Scientist: The target is MxaH from Methylocaldum, possibly a single domain of it: MAESAANAPDRVDKLRKAKFLNLTENEVAAEWLALQEHREDPSYRPSSGDIAEFEQRIKLLARYTQEDRRMVANRTVQTRDLLAEHDVHETLLTLLDGMADVAEAHVVGNYGTYCQWYVNLRQGRLDHRQALQQMMALKRAP

The starting design is a 72-residue minibinder: MTLEELFAKLEKEGIPVPEEKKKAIREAVEKKGKKEAQFEIFEILSEGLDEENPKKFFILMRIVNEFNKEAQ

Predicted complex (target, then binder):
């Protein structure tokens, strides 16, 4: 049916346009991240593999930081956008991988604090690897 | 930017900063300076905010980032 085909893109289009996830949207967080990684491509449809890559990372971070998946997703997108305002460009996957390394080094704090710390360091002239290395080496508790 | 300017900017954007948070932040800055206190400041300010309004959380991040840059 023609209406059924149109309705499927409508769900993805609505999710693509969401500026943030609310309290009930943990189950779509990985899919939303995939869409946000390709925000400028309205024809992009995430594969199950694309979603799984984000799901693995946000589940790990949610466990380490004791926050839910939608909070991790929201902060990661907000971090990318804040960095871009200052001409620092990183992918969401790169940010998630970096924060997972920091959380694995047992840096205590909430995920938003890790994100704020990373932003400060990148604006302080450190590149991605240098910022993460300093975060893991200093073990500053928030 | 001063701490009082930080608090005023946040309140102007609808992000409440109760007196107990202001006191804790002033004490942290007095003890170890703005640069060393920056993560404690963010953690205190962000407490309880994310669950209600992710948009305000982004505004908090932006304003605190401005404060931190000036504390360099």
């Amino acid at each position: 049916m023609a209406e059924s085909a149109a309705n499927a893109p409508d769900r993805v289009d609505k999710l693509r346009k969401a500026k943030f996830l609310n309290l009930t949207e943990n189950e779509v967080a990985a899919e939303w991240l995939a869409l946000q990684e390709h925000r400028e491509d309205p024809s992009y449809r995430p594969s199950s593999g694309d979603i799984a890559e984000f799901e693995q990372r946000i589940k790990l971070l949610a466990r380490y930081t004791q926050e839910d998946r939608r909070m991790v997703a929201n902060r990661t997108v907000q971090t990318r956008d804040l960095l871009a305002e200052h001409d620092v460009h990183e992918t969401l996957l790169t940010l998630l991988d970096g924060m997972a390394d920091v959380a694995e080094a047992h840096v205590v704090g909430n995920y938003g604090t890790y994100c704020q710390w990373y932003v400060n360091l990148r604006q302080g002239r450190l590149d991605h690897r240098q910022a993460l290395q300093q975060m893991m080496a200093l073990k500053r508790a928030p | 930017m001063t701490l009082e300017e930080l608090f005023a900017k946040l309140e102007k954007e609808g992000i409440p900063v109760p007196e107990e948070k202001k006191k804790a932040i002033r004490e942290a800055v007095e003890k170890k300076g703005k640069k060393e206190a920056q993560f404690e400041i963010f953690e205190i300010l962000s407490e309880g905010l994310d669950e209600e309004n992710p948009k305000k959380f982004f505004i908090l991040m932006r304003i605190v980032n401005e404060f931190n840059k000036e504390a360099q």

Where do they meet?

Colleague: On a mostly helical face of the target. The binder's third helix lies against target G112, T113, Q116, W117 and N120, and the following loop meets M71 and R75. Its fourth helix runs from target F20 and R75 past Q78, L82 and E85 to Q123. Every structure and outcome here is computed, not measured. Each candidate is compared with the baseline, the best design so far.

Scientist: Binder F57 rests against target R75. Is binding enhanced by swapping F to L at position 57?

Colleague: No, it is predicted to be diminished. Leucine still reaches R75, but a flat aromatic ring may suit arginine better than a branched aliphatic group does.

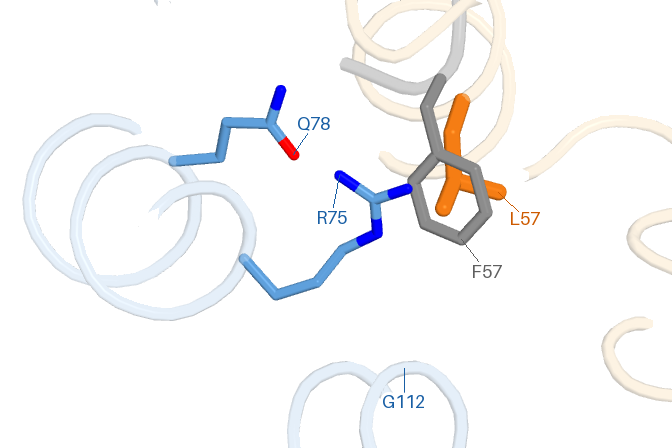
F to L at position 57 near target R75, Q78 and G112, with the old side chain gray, the new one orange and target residues blue. The close-ups each come from a single predicted structure, whose polar contacts are dashed; some don't hold up in repeat predictions, and the text doesn't count them.

Scientist: Binder F42 covers target G112, T113 and Q116. Tell me if F to L at position 42 compromises binding.

Colleague: Yes, predicted binding is compromised, and the candidate has no reliable placement on the target. Leucine may cover this patch less well in this version of the binder.

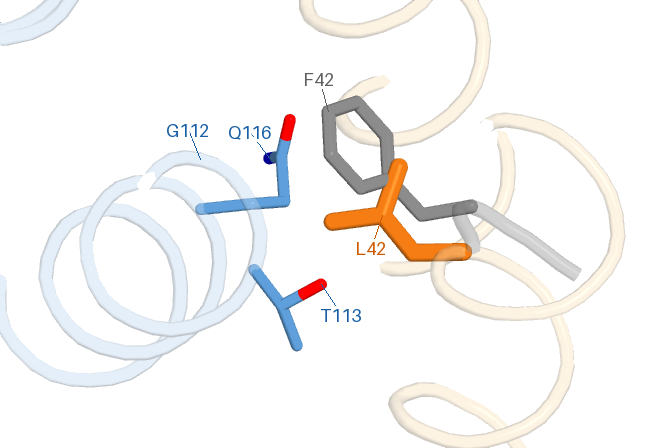
F to L at position 42, beside target G112, T113 and Q116.

Scientist: Back to binder F57, against target R75. What's the binding outcome of F to Y at position 57?

Colleague: A predicted improvement, so Y57 enters the baseline. It leans on R75 as before, so the contacts don't explain the gain. Tyrosine keeps the ring and adds a hydroxyl, which may suit these polar surroundings.

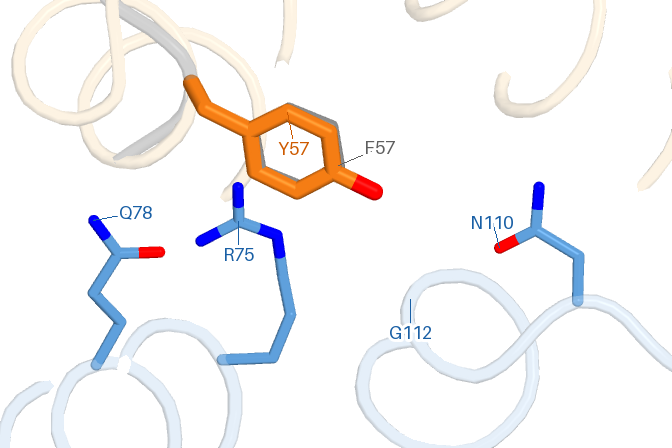
F to Y at position 57, with target R75, Q78, N110 and G112.

Scientist: Binder M61 has a backbone hydrogen bond with target Q116. Is M to F at position 61 an upgrade or a downgrade?

Colleague: A downgrade, in the prediction. The ring keeps that bond and touches target Q78, L82, C115 and Q116. However, binder P54 loses its hydrogen bond with Q78, and binder F58 loses D81 and L82. The rigid ring probably fits at its neighbors' expense.

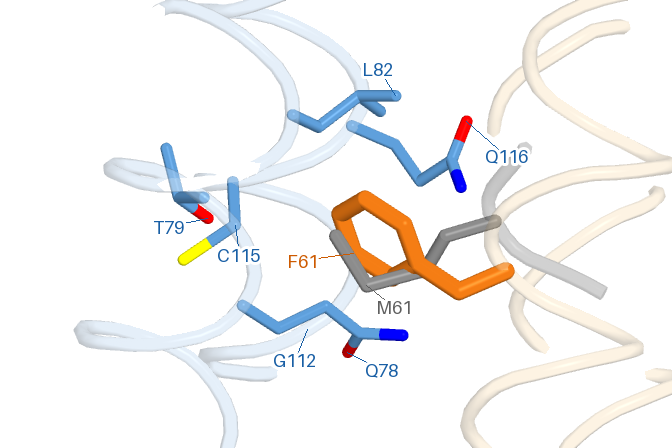
M to F at position 61, among target Q78, L82, C115 and Q116.

Scientist: With Y57 in place, binder F42 still covers target G112, T113 and Q116. Is the interaction likely to be reinforced by F to L at position 42 now?

Colleague: No, it is predicted to be left about as is, and the baseline keeps F42. Leucine touches only Q116. Binder M61 gains target Q78 and L82 but loses its bond with Q116, while binder R62 loses L82 and N65 loses N120. The contrast with the earlier attempt suggests that this swap's cost depends on the rest of the binder.

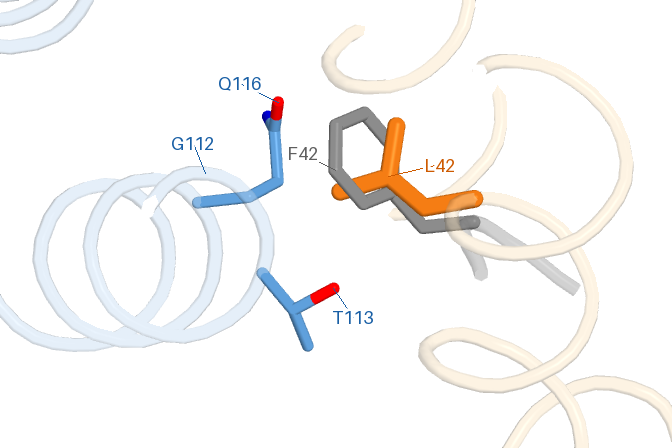
F to L at position 42 in the Y57 design, near target G112, T113 and Q116.

Scientist: Binder F58 spans target Q78, D81 and L82. Is binding enhanced by F to A at position 58?

Colleague: No, the computed binding is diminished. Alanine reaches only Q78. Binder F39 picks up target A141 and binder E51 picks up M71, but that apparently cannot replace the surface the ring covers.

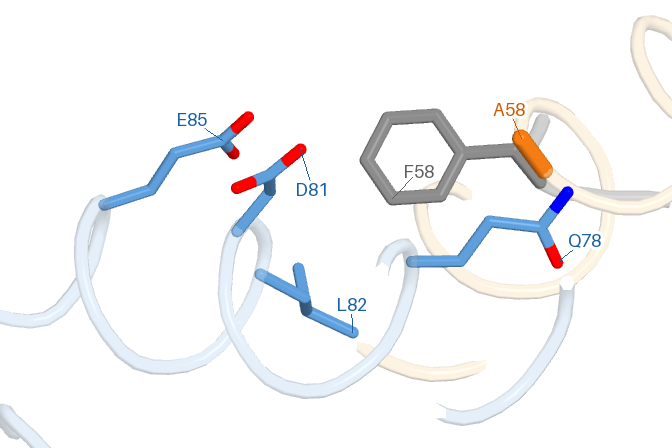
F to A at position 58, facing target Q78, D81, L82 and E85.

Scientist: Take binder M61 again, with its backbone bond to target Q116. Tell me if M to L at position 61 compromises binding.

Colleague: Yes, severely, according to the prediction. Leucine touches L82 and Q116, but the bond is gone. Binder F39 trades target T113 for A141, E51 gains M71, and N65 loses its bond to N120. Since phenylalanine also fares poorly, methionine's slim, flexible shape may matter more than hydrophobicity alone.

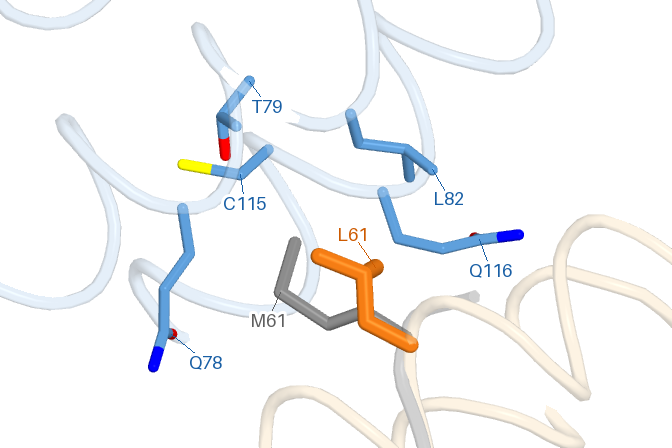
M to L at position 61, among target Q78, L82, C115 and Q116.

Scientist: Binder N65 hydrogen-bonds to target N120 and Q123. What's the binding outcome of N to L at position 65?

Colleague: An expected improvement, and L65 is carried forward. Leucine nestles among target L82, H86, V119, N120 and Q123, and binder M61 now meets L82 too. Burying the greasy L82 and V119 is probably worth more than the lost hydrogen bonds, for which water competes anyway.

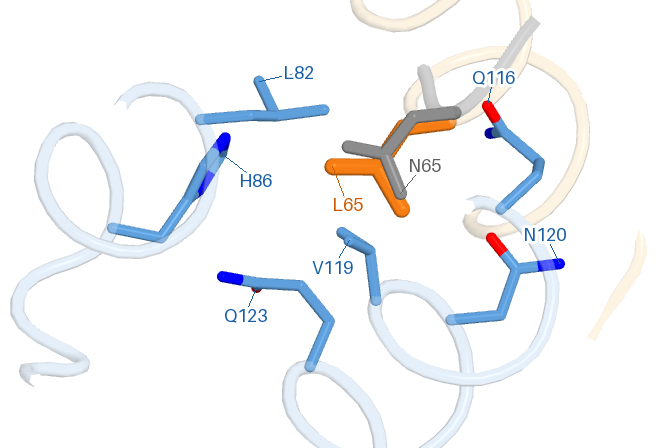
N to L at position 65, surrounded by target L82, H86, V119, N120 and Q123.

Scientist: The next candidate combines E to L at position 36, P to Y at position 54 and R to N at position 62. Binder E36 has no stable contact. P54 touches target F20 and has a backbone hydrogen bond with Q78, while R62 lies against target L82 and forms a salt bridge with E85. Upgrade or downgrade?

Colleague: A large predicted downgrade, with no trustworthy bound arrangement. Asparagine cannot supply the salt bridge, and tyrosine may crowd proline's spot, but no single swap can be blamed.

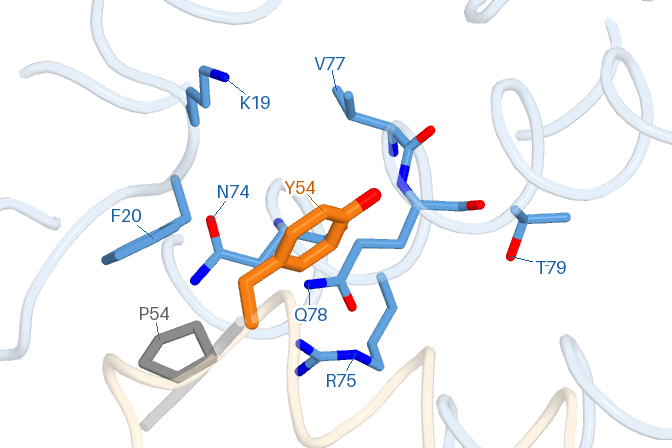
P to Y at position 54, overlaid on the earlier design's pose near target F20, N74, R75 and Q78.

Scientist: Binder F42 currently touches target T113 and Q116. Is the interaction likely to be reinforced by F to P at position 42?

Colleague: No, it is predicted to be badly undermined. Proline retains only Q116, and binder R62 loses target L82. New contacts appear, including hydrogen bonds from binder F39 to W117 and from Y57 to G112, yet they don't compensate. Proline lacks the backbone hydrogen a helix relies on, so it may distort the third helix.

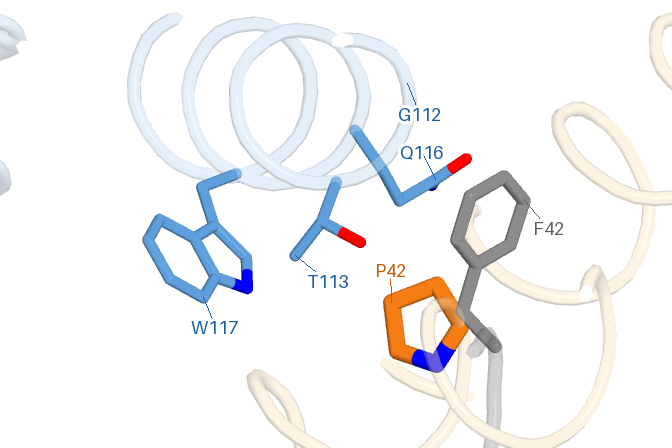
F to P at position 42, beside target G112, T113, Q116 and W117.

Scientist: Now E to F at position 40, E to Y at position 51 and V to A at position 64, together. Binder E40 has no consistent contact, E51 touches target L23, and V64 touches target Q116. Is binding enhanced?

Colleague: Yes, enhanced in the model, and all three join the baseline. Y51 lies against L23 and M71 and has a backbone hydrogen bond with target R70. F40 has no lasting contact, and A64 only grazes Q116. Binder F39 gains target Q116, A141 and a backbone-to-backbone bond with P142, while F42 loses T113. Tyrosine plausibly suits the hydrophobic L23 and M71, and a smaller residue at 64 may let the helices settle, but the credit cannot be divided.

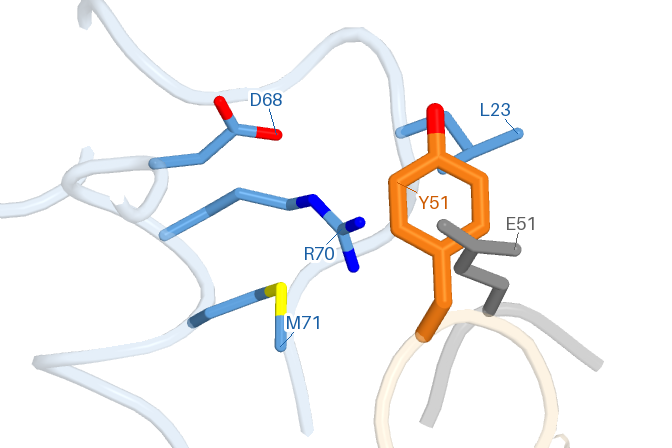
E to Y at position 51, near target L23, D68, R70 and M71.

Scientist: That leaves binder F42 touching just target Q116. Tell me if F to I at position 42 compromises binding.

Colleague: Yes, predicted binding is heavily compromised. Isoleucine still meets Q116, but binder F39 loses Q116, A141 and its bond with P142. The ring at 42 may help position F39, one helical turn away.

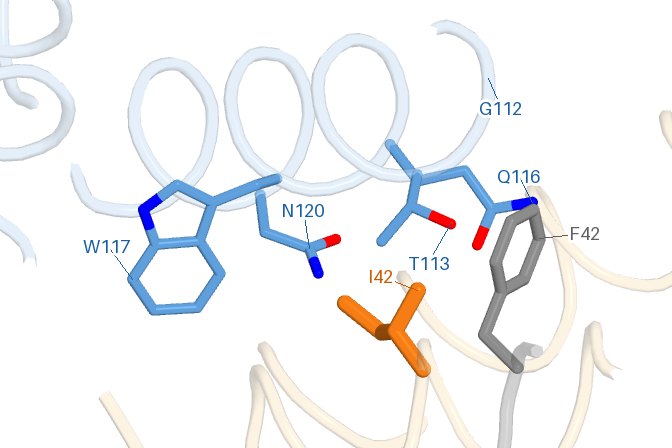
F to I at position 42, with target T113, Q116, W117 and N120.

Scientist: Consider F to A at position 39, F to S at position 58 and L to H at position 65. Binder F39 contacts target Q116, W117, N120, A141 and P142. F58 spans Q78, D81 and L82, and L65 sits among L82, H86, V119, N120 and Q123. What's the binding outcome?

Colleague: A steep predicted reduction, and the model finds no convincing complex. Hydrophobic side chains become small or polar on both contacting helices, which probably removes much of the buried surface. Their separate shares are unknown.

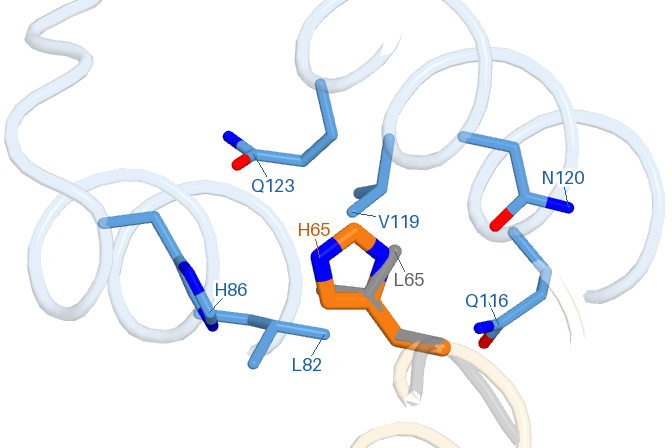
L to H at position 65, superimposed on the earlier design's pose near target L82, H86, V119 and Q123.

Scientist: Binder M61 now touches target Q78, L82 and Q116 and retains its backbone bond. Is M to K at position 61 an upgrade or a downgrade?

Colleague: A major computed downgrade, without a dependable pose. Lysine is slim and flexible too, but it would probably bury a charge beside L82 with no acidic partner.

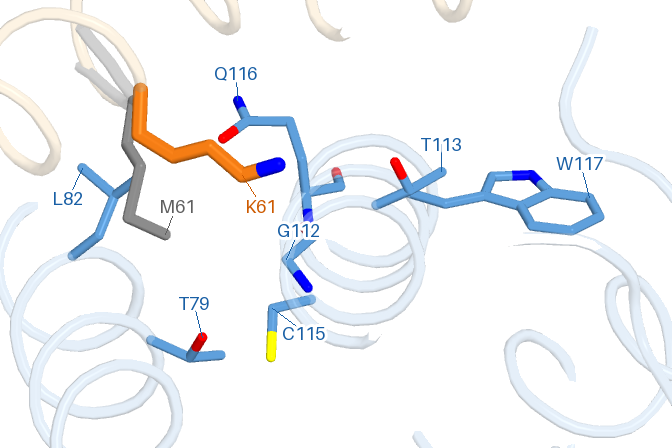
M to K at position 61, placed on the earlier design's pose among target T79, L82, C115 and Q116.

Scientist: Is the interaction likely to be reinforced by F to R at position 42, where the binder's ring meets target Q116?

Colleague: No, it is expected to be sharply undermined, and the binder's placement becomes uncertain. A long, charged side chain is probably a poor match for this uncharged patch.

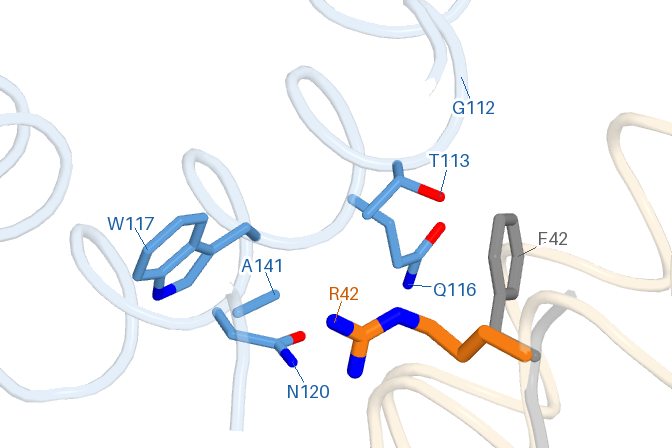
F to R at position 42, overlaid on the earlier design's pose near target T113, Q116, W117 and N120.

Scientist: Binder L65 contacts target L82, H86, V119, N120 and Q123. Is binding enhanced by L to Q at position 65?

Colleague: No, predicted binding is diminished. Glutamine keeps only Q123, and binder M61 loses its packing against target Q78 and Q116. As with the original asparagine, a polar amide seems to leave L82 and V119 poorly covered.

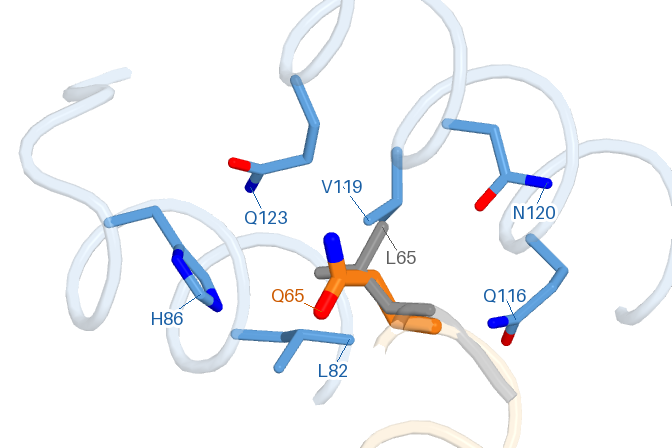
L to Q at position 65, near target L82, H86, V119 and Q123.

Scientist: Binder R62 lies against target L82 and pairs with E85. Tell me if R to F at position 62 compromises binding.

Colleague: Yes, the prediction shows a large loss and no credible docking. A ring could in principle cover L82, but it cannot balance E85's charge, which suggests the salt bridge matters.

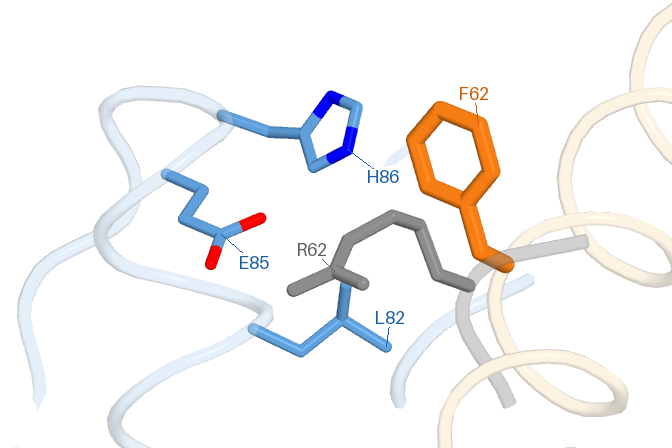
R to F at position 62, superimposed beside target L82, E85 and H86.

Scientist: What's the binding outcome of F to H at position 42, replacing the binder's ring against target Q116?

Colleague: A predicted reduction. Histidine touches Q116 and hydrogen-bonds to it, and binder A64 also meets Q116. But binder Q38 loses its bond to target N120, and F39 loses Q116 and A141. The smaller, polar ring may support its neighbors less well.

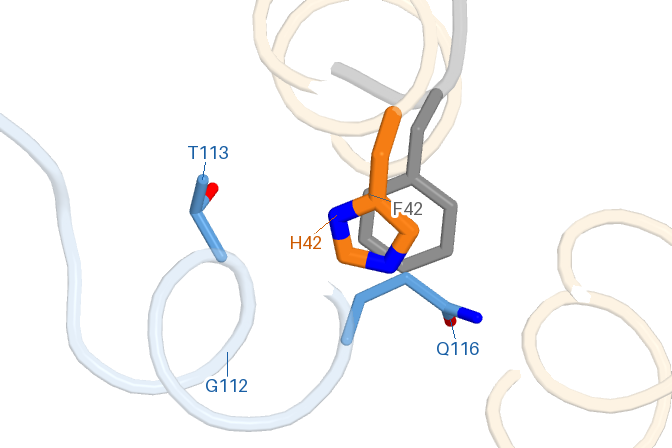
F to H at position 42, next to target G112, T113 and Q116.

Scientist: Take binder L65, among target L82, H86, V119, N120 and Q123. Is L to M at position 65 an upgrade or a downgrade?

Colleague: Neither; the model makes it a sideways move, so leucine stays. Methionine keeps all those contacts except N120 and adds a backbone hydrogen bond with Q123. Binder Q38 loses its bond to N120, and M61 loses packing against Q78 and Q116. Either hydrophobic side chain seems able to fill this spot.

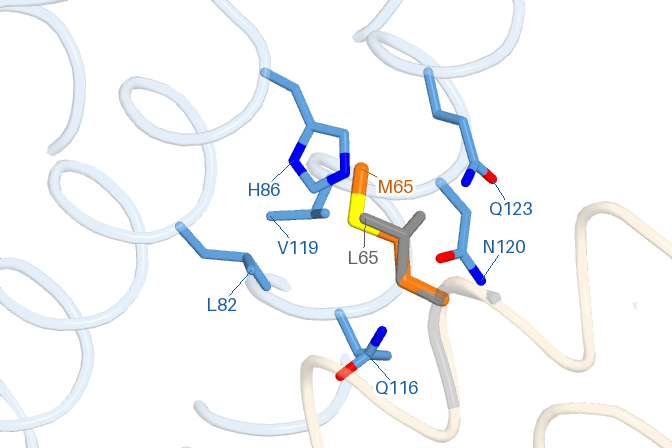
L to M at position 65, among target L82, H86, V119, N120 and Q123.

Scientist: Which design comes out best overall?

Colleague: The one carrying F40, Y51, Y57, A64 and L65. It is predicted to bind far better than the start, with a confidently modelled interface. Its sequence is: MTLEELFAKLEKEGIPVPEEKKKAIREAVEKKGKKEAQFFIFEILSEGLDYENPKKYFILMRIALEFNKEAQ

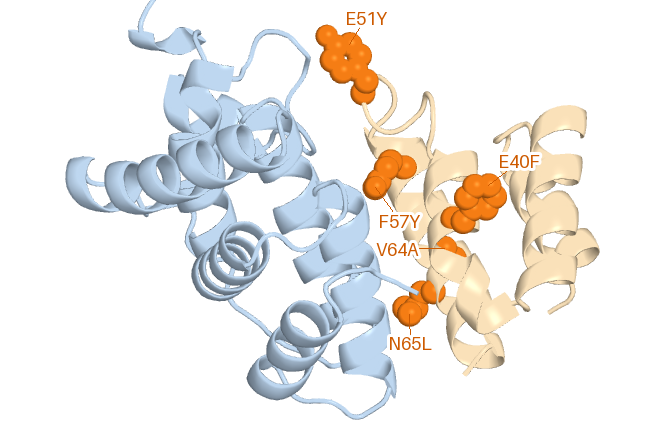
The final complex, with the target pale blue, the binder pale orange and side chains that differ from the start as orange spheres.

Scientist: So what does this target want from a binder?

Colleague: The predictions favor hydrophobic coverage around target L82 and V119: phenylalanine at binder position 58, methionine at 61, and leucine or methionine at 65. Beside these they favor arginine at 62, paired with target E85, and tyrosine at 57, against R75.

On the third helix, they favor keeping phenylalanine at 42 against target Q116, where leucine at best breaks even. The best design also has binder F39 against target W117 and P142, P54 against F20, and Y51 against L23 and M71, though none of those positions is changed alone.

The predictions argue against polar side chains at 65, against leucine, phenylalanine or lysine at 61, and against proline, isoleucine, arginine or histidine at 42. They also disfavor shrinking F58 or giving up the ring at 57 or the charge at 62. A swap that adds contacts of its own can still lower predicted binding when its neighbors lose theirs.